Client: Which surface does this binder cover? The target is nicotinate-nucleotide--dimethylbenzimidazole phosphoribosyltransferase from Eubacteriales, and the design is a 93-residue minibinder.

Target sequence: MTWKETLEKIQAGEETARAQALRRWDSLAKPLGSLGILEEAIVRIAALTGTAEVCLKNRALVVLCADNGVVSQGVSQSDASVTRAVTAALGNQSSTVNYMAQKVNCQVVPVDLGVLDFLGAPGVKNCRVRNGTGDISQGPAMTRAQCIQAIETGISLAQEAKETGASILLTGEMGIGNTTTSCAVASVLLGRDPGQLAGRGSGLSEEGFRRKVRAIRQAICRNAPDPGDPISVLQTVGGLDLAGLCGLCLGGAYVRLPVLLDGLIADVAALCAVRLRPQAADALLAGHVSAEPGAQWVLQALGLRGMIQAEMRLGEGTGAVAALPLLDLALAVYQSGHTFAQLGIEAYTPQ

Starting binder sequence: SYEFADKLQKRLRRKFPGYFIFVFLDPAEEKDYDSDDIPNLLDLYVAAVPKAGGESLTFTLILHKNDLDDETLEEAYEEVKEILEEWIEKLNQ

Folding the sequences together gives this model.
Amino acid sequence: MTWKETLEKIQAGEETARAQALRRWDSLAKPLGSLGILEEAIVRIAALTGTAEVCLKNRALVVLCADNGVVSQGVSQSDASVTRAVTAALGNQSSTVNYMAQKVNCQVVPVDLGVLDFLGAPGVKNCRVRNGTGDISQGPAMTRAQCIQAIETGISLAQEAKETGASILLTGEMGIGNTTTSCAVASVLLGRDPGQLAGRGSGLSEEGFRRKVRAIRQAICRNAPDPGDPISVLQTVGGLDLAGLCGLCLGGAYVRLPVLLDGLIADVAALCAVRLRPQAADALLAGHVSAEPGAQWVLQALGLRGMIQAEMRLGEGTGAVAALPLLDLALAVYQSGHTFAQLGIEAYTPQ
Amino acid sequence: SYEFADKLQKRLRRKFPGYFIFVFLDPAEEKDYDSDDIPNLLDLYVAAVPKAGGESLTFTLILHKNDLDDETLEEAYEEVKEILEEWIEKLNQ
Repeated sequence: MTWKETLEKIQAGEETARAQALRRWDSLAKPLGSLGILEEAIVRIAALTGTAEVCLKNRALVVLCADNGVVSQGVSQSDASVTRAVTAALGNQSSTVNYMAQKVNCQVVPVDLGVLDFLGAPGVKNCRVRNGTGDISQGPAMTRAQCIQAIETGISLAQEAKETGASILLTGEMGIGNTTTSCAVASVLLGRDPGQLAGRGSGLSEEGFRRKVRAIRQAICRNAPDPGDPISVLQTVGGLDLAGLCGLCLGGAYVRLPVLLDGLIADVAALCAVRLRPQAADALLAGHVSAEPGAQWVLQALGLRGMIQAEMRLGEGTGAVAALPLLDLALAVYQSGHTFAQLGIEAYTPQ
Repeated sequence: SYEFADKLQKRLRRKFPGYFIFVFLDPAEEKDYDSDDIPNLLDLYVAAVPKAGGESLTFTLILHKNDLDDETLEEAYEEVKEILEEWIEKLNQ
């Protein structure tokens, strides 16, 4: 299915199911709304799936892996060999997020979209579009056709997850330099100077930070991306991982599968998806507010609030995985049958 | 510096509503200039993208970091406006 056909078929959440979920929450023997945004998250899932019977049993984290040519500008302390090593570790179930995912019974699906000089590894899905991306400070990251291919790959991955019985998708990425490309995309879409959005990541020096911000400014000026066309933005100043994540959000919305966003990088990709099709927002949940300075502004533009504020900055999907236990706790109460009627107490009325 | 670039960007966006306009201010690099005053120079990057599609324009102006005041803002605005108006005129040929 093409990306255009997918967009046309994405619909808003179902109001009947939303209302049923809200009534179910209000029937439980607790103060109204007392679990805050965790109640809202369950209601959003109900509206998306069209039933107040919410299930989160089968959870799949898709980790989109790609290299970014902007690394040649010295924007990271790490090089492309780290992307290759971590991608292989994800396939071997031995990266950081793999250990976290085991604790919450979440399947981890690492996907190679364009890791530089990667020959594949056991447990890594081959969806290569190209071998790394261009240096965005010097020209576009990829062709428009390559960007669309990455988006459509993300859509297909969401469809496959639904077909194999997933009840929730989690977003993850691995790509050295992708906080630089994410900041570039966010700067264009939000109309904010990249110096306000960029973070130091894993300990970037003052000089390295200035190189990062300068590379982003050069990328925007040289490519002149069209903020009214998110595909143009992803193509020119983004990356394969961001384009694939954008597709994953669109695909989740299409198949009515909730998409739990990790942090800044996933949030920026989701903003592209929502700008392409506003109804896709109804599929989205925010896992955490990452430590990156721009994270709050991107979430605000999405109309989302993160469930966790733990100053995390790792990526791979760890913020999304960390949020699953909170959803599990909310779901346990939602499914409890601990109602006012069962206790023989008169229910509260909304004030 | 963010305030100067932001004010200029907002003004240009109001003047040219048919365009996405980006304005950035960044320290000048020694390799680009023949001047002992390079530590005090700034590159003012401007990009203009037509909302209707088509070719974009990018260019750079030079400012002195001690001159980021309202008078310089007005001068920069008029210079950028003239460049953009000339470019738009060429596009309409």

Consultant: It covers a helix, the loop that follows it and a neighboring patch. The target helix presents the positively charged R214 and R217, then the nonpolar I220 and C221. The loop includes A224, P225, D226 and P227, and the neighboring patch includes V188, D193, P194 and G195. The binder meets this surface mainly with its first two strands, along with the start of its first helix. Every structure and outcome here is computed, and none is measured.

Client: The first trial is V49R, on the binder's second strand. How does it fare?

Consultant: It is strongly favored by the calculation. The valine rests against target A224, P225 and D226. The arginine keeps the contact with A224, gives up the others, and hydrogen bonds to the backbone of target N223 and A224. Backbone carbonyls at the end of a helix make good partners for arginine, which may explain the gain.

The surrounding fit also shifts. Binder F22 picks up target A224 and P225, and binder A47 reaches target C221, while binder F20, F24 and Y45 lose touch with target G228, D193 and C221, respectively. V49R is carried forward into the baseline, the best design so far.

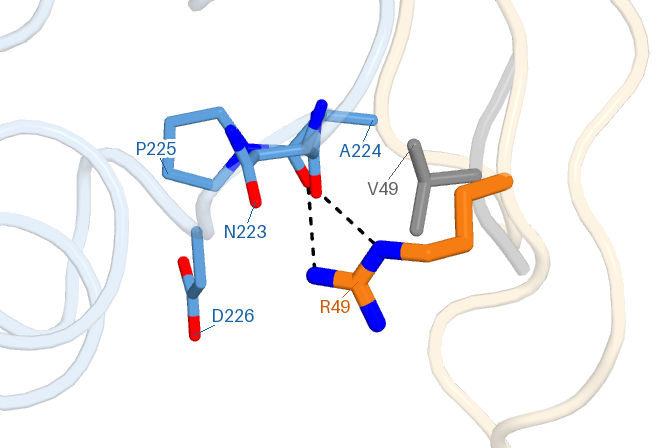
V49R with the old binder laid onto the new pose, showing the old side chain in gray, the new one in orange, and target N223, A224, P225 and D226 in blue. These views use one predicted model apiece and draw its polar contacts as dashes; some don't hold up in repeat predictions, and the text doesn't count them.

Client: What about F20Y, on the first strand?

Consultant: Predicted binding is greatly reduced. In the baseline, binder F20 lies against target D226 and P227, but with tyrosine the binder has no reliable placement. The only addition is a hydroxyl, which might be crowded or lack a partner beside this loop. Without a dependable structure, that remains a guess.

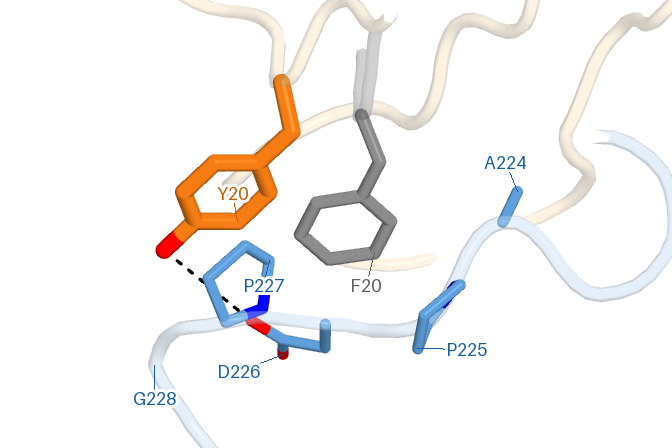
F20Y beside target A224, P225, D226, P227 and G228.

Client: How does D26T do, farther along that strand?

Consultant: It underperforms badly in silico. Binder D26 sits against target R214 and R217 and forms salt bridges with them, whereas the threonine variant yields no trustworthy complex. Threonine is neutral and cannot replace a carboxylate between arginines, so lost charge pairing is a likely cause.

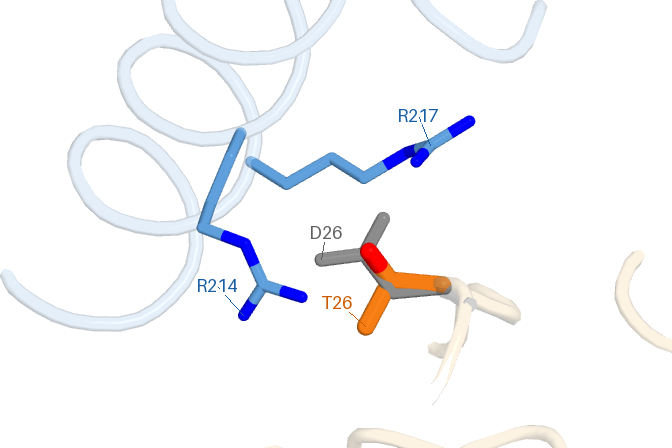
D26T, with the variant laid onto the earlier design's pose, next to target R214 and R217.

Client: And F22N, also on the first strand?

Consultant: That change is predicted to be very harmful. Binder F22 occupies a largely nonpolar patch made of target V188, I220, A224, P225 and P227. With asparagine, the calculation cannot settle on how the proteins meet. A short polar amide probably leaves much of that patch uncovered and is costly to pull out of water.

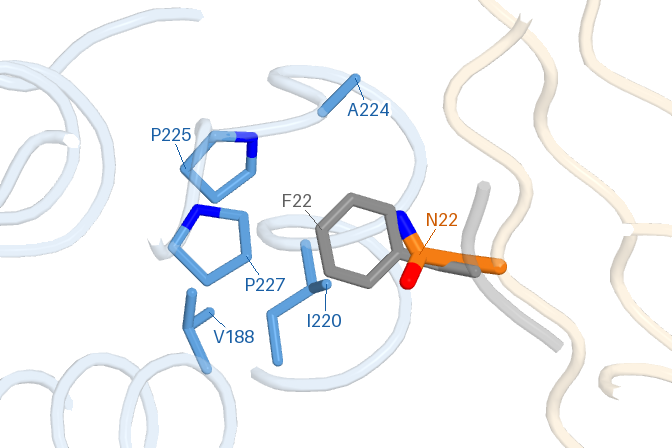
F22N among target V188, I220, A224, P225 and P227.

Client: What happens with F22M at the same position?

Consultant: It is strongly disfavored by the calculation. Again, no convincing arrangement replaces the ring's contacts with the nonpolar patch. Methionine is hydrophobic, so that property alone appears insufficient. The site may need the broad, rigid face of an aromatic ring.

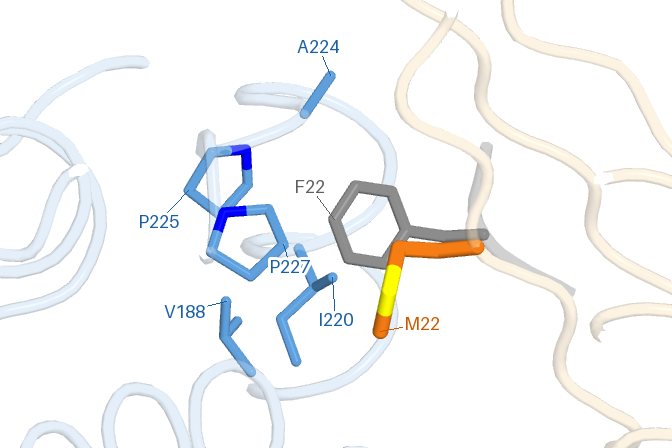
F22M with target V188, I220, A224, P225 and P227.

Client: Where does F24W, two residues along, come out?

Consultant: Far below the baseline, with predicted binding sharply reduced. Binder F24 fits among target P194, R217, I220 and C221, between the helix and the neighboring patch. The tryptophan variant cannot be positioned with confidence. Its larger double ring plausibly exceeds the space available.

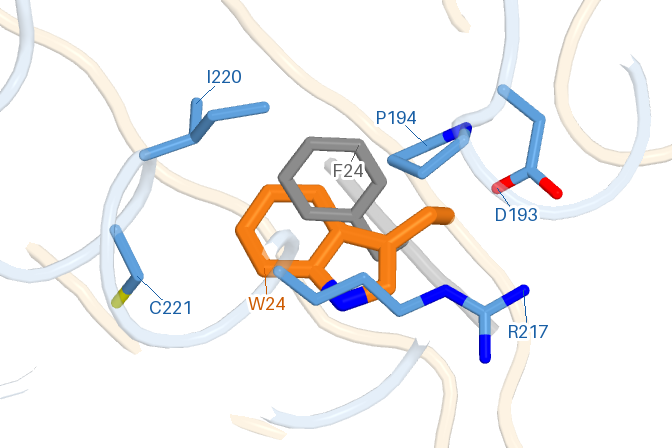
F24W near target D193, P194, R217, I220 and C221.

Client: What does the adjacent change L25F do?

Consultant: It underperforms by a wide margin in silico. Binder L25 hydrogen bonds to target R217 through its backbone, and the phenylalanine variant has no dependable bound structure. Phenylalanine has the same backbone atoms to offer, so the contacts do not explain this result.

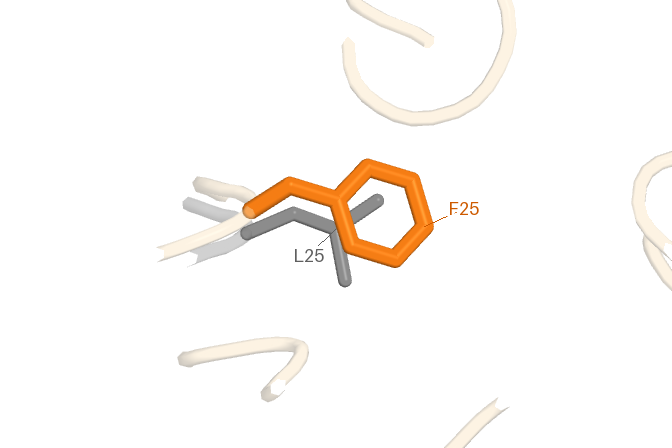
L25F, with no target residue close enough to be drawn.

Client: Turning to the binder's first helix, how is Y2M?

Consultant: Predicted binding is much reduced. Binder Y2 lies over target D193, G195 and Q196, and methionine touches those same residues, so the list of partners gives no explanation. One possibility is that a flat ring covers the exposed backbone around the glycine better than a thin, flexible chain does.

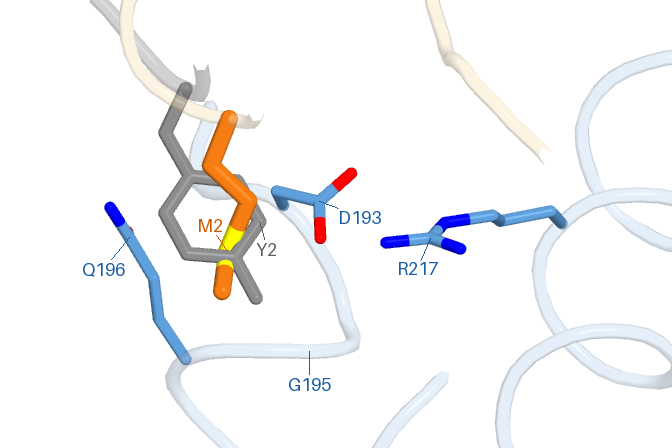
Y2M alongside target D193, G195, Q196 and R217.

Client: And Y2L?

Consultant: It too is heavily disfavored by the calculation. Where tyrosine covers target D193, G195 and Q196, leucine leaves the whole binder's placement uncertain. Both replacements remove the ring and the hydroxyl together, so either feature could be what matters. The baseline still carries V49R alone.

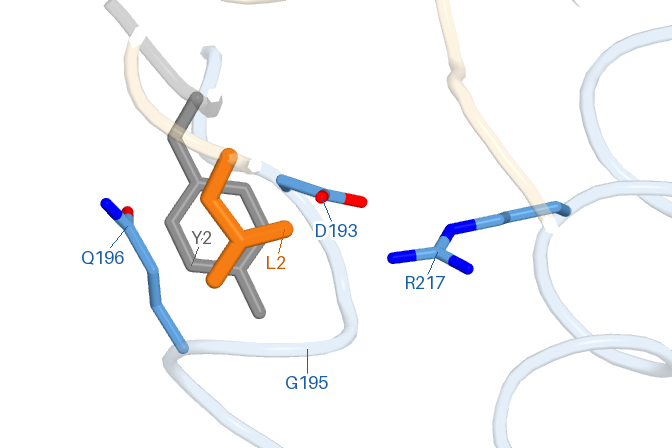
Y2L alongside target D193, G195, Q196 and R217.

Client: Back on the first strand, what is the outcome of F22Y?

Consultant: It far outperforms the baseline in silico. Tyrosine retains the ring's contacts with target V188, I220, A224 and P225, loses the one with P227, and adds a hydrogen bond to the backbone of P225. It seems to preserve the aromatic packing that asparagine and methionine cannot supply while giving its hydroxyl a partner. The same substitution is disfavored at binder position 20, which suggests that a hydroxyl's value depends on exactly where it lands. The baseline becomes V49R+F22Y.

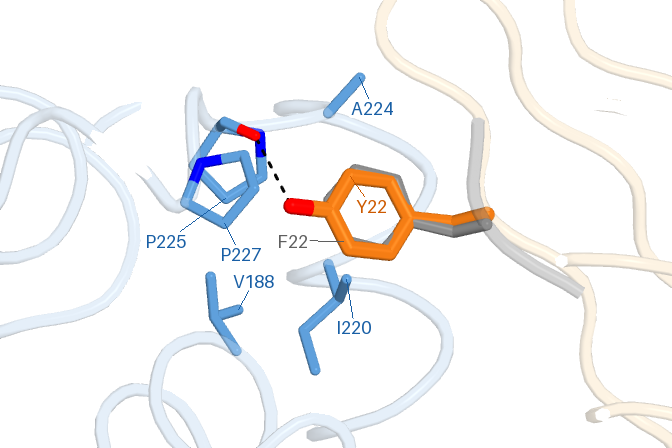
F22Y among target V188, I220, A224, P225 and P227.

Client: How does Y45M, on the second strand, compare with that?

Consultant: It is predicted to be helpful. Binder Y45 hydrogen bonds to target R214. Methionine gives up that bond and lies along target R217, Q218 and C221 instead. Its flexible chain may follow the helix surface more closely, and the lost bond may cost little because target R214 still has acidic partners on the binder. The baseline is now V49R+F22Y+Y45M.

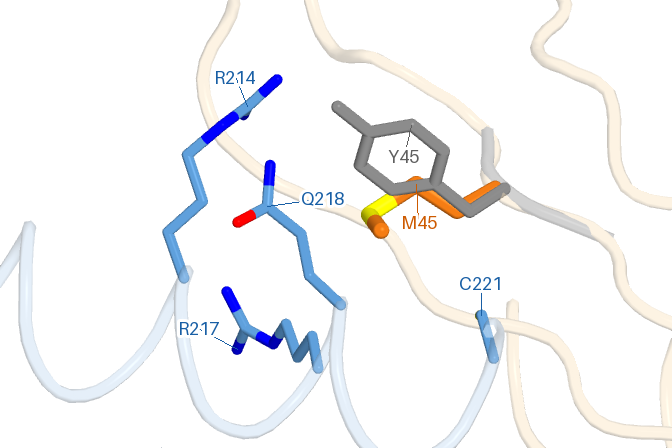
Y45M beside target R214, R217, Q218 and C221.

Client: What about L25I, on the first strand?

Consultant: Predicted binding is essentially unchanged. Isoleucine makes the same backbone hydrogen bond to target R217 as leucine. Taken with L25F, this suggests that the position accepts an aliphatic side chain of similar size more readily than a bulky ring. The baseline keeps its leucine.

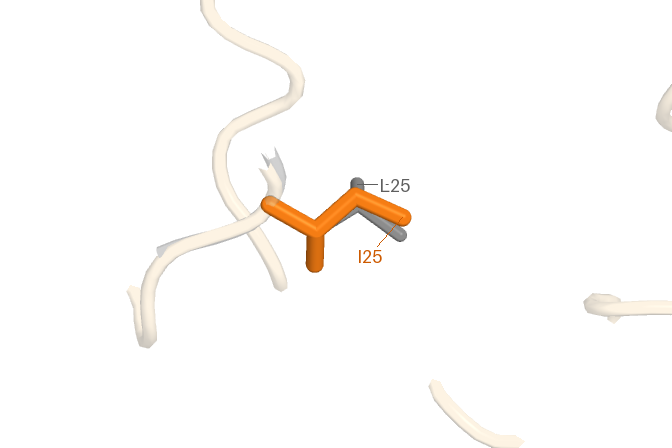
L25I, with no target residue near enough to appear.

Client: And K31D, in a binder loop?

Consultant: It is predicted to be harmless, though it brings no clear gain. Neither lysine nor aspartate makes a lasting contact with the target, which is probably why reversing the charge matters so little. The change is not carried forward.

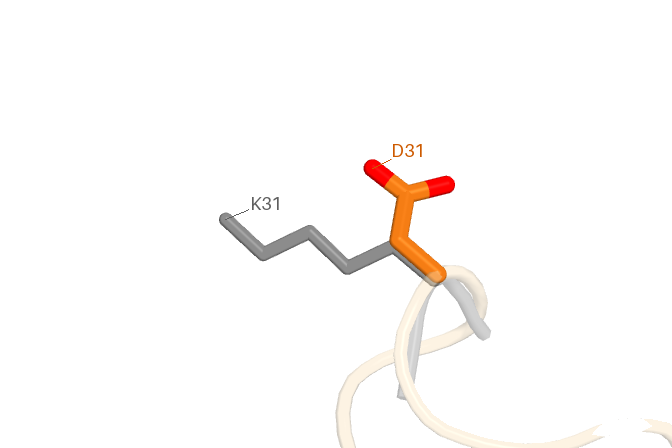
K31D, with no target residue within drawing range.

Client: How does D26W, on the first strand, fare?

Consultant: It is strongly disfavored by the calculation. Tryptophan leans on target R217, but the aspartate's salt bridges to R214 and R217 are gone. So are the backbone hydrogen bonds from binder L25 to target R217 and from binder P27 to target R214. Binder F20 also loses target P227, and binder K31 ends up near the like charge of target R214. Together with D26T, this suggests that the carboxylate both pairs with the arginines and holds them where they can reach the binder's backbone.

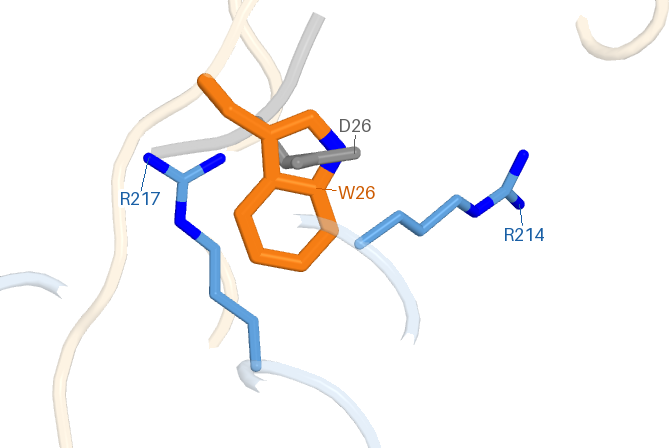
D26W next to target R214 and R217.

Client: Which design is best overall?

Consultant: V49R+F22Y+Y45M, which far outperforms the starting design in silico and has a confidently predicted interface.

Final binder sequence: SYEFADKLQKRLRRKFPGYFIYVFLDPAEEKDYDSDDIPNLLDLMVAARPKAGGESLTFTLILHKNDLDDETLEEAYEEVKEILEEWIEKLNQ

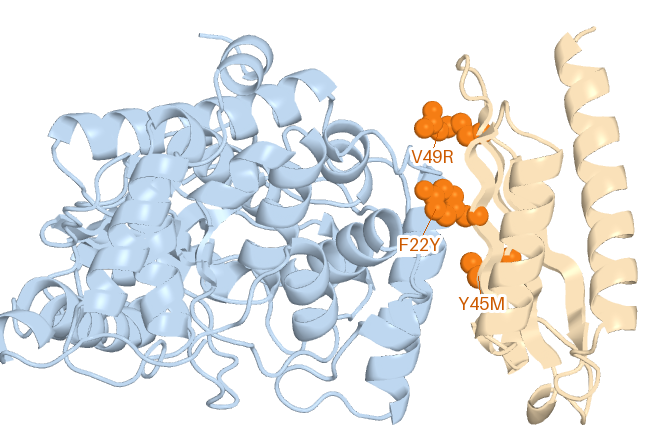
The whole final complex, with the target in pale blue, the binder in pale orange and the side chains changed by V49R+F22Y+Y45M as orange spheres.

Client: So what does this target want from a binder?

Consultant: The predictions favor a row of closely fitted aromatic side chains on the binder's first strand. That means phenylalanine at 20 against the target loop, tyrosine at 22 to cover the nonpolar patch and bond to the backbone of target P225, and phenylalanine at 24 beside target I220 and C221. Around this row, they favor tyrosine at binder position 2, methionine at 45 along the target helix, and arginine at 49 to reach the backbone where that helix ends.

They also favor aspartate at binder position 26, facing target R214 and R217. Binder E29 and D43 form further salt bridges to target R214, although no trial tests their contribution.

The changes to avoid, as predicted, are removing the charge at binder position 26, giving up the aromatic residue at 2 or 22, adding a hydroxyl at 20, and introducing larger side chains at 24 or 25. The largest computed gains come with side chains that stay in contact with the target loop while adding hydrogen bonds to its backbone.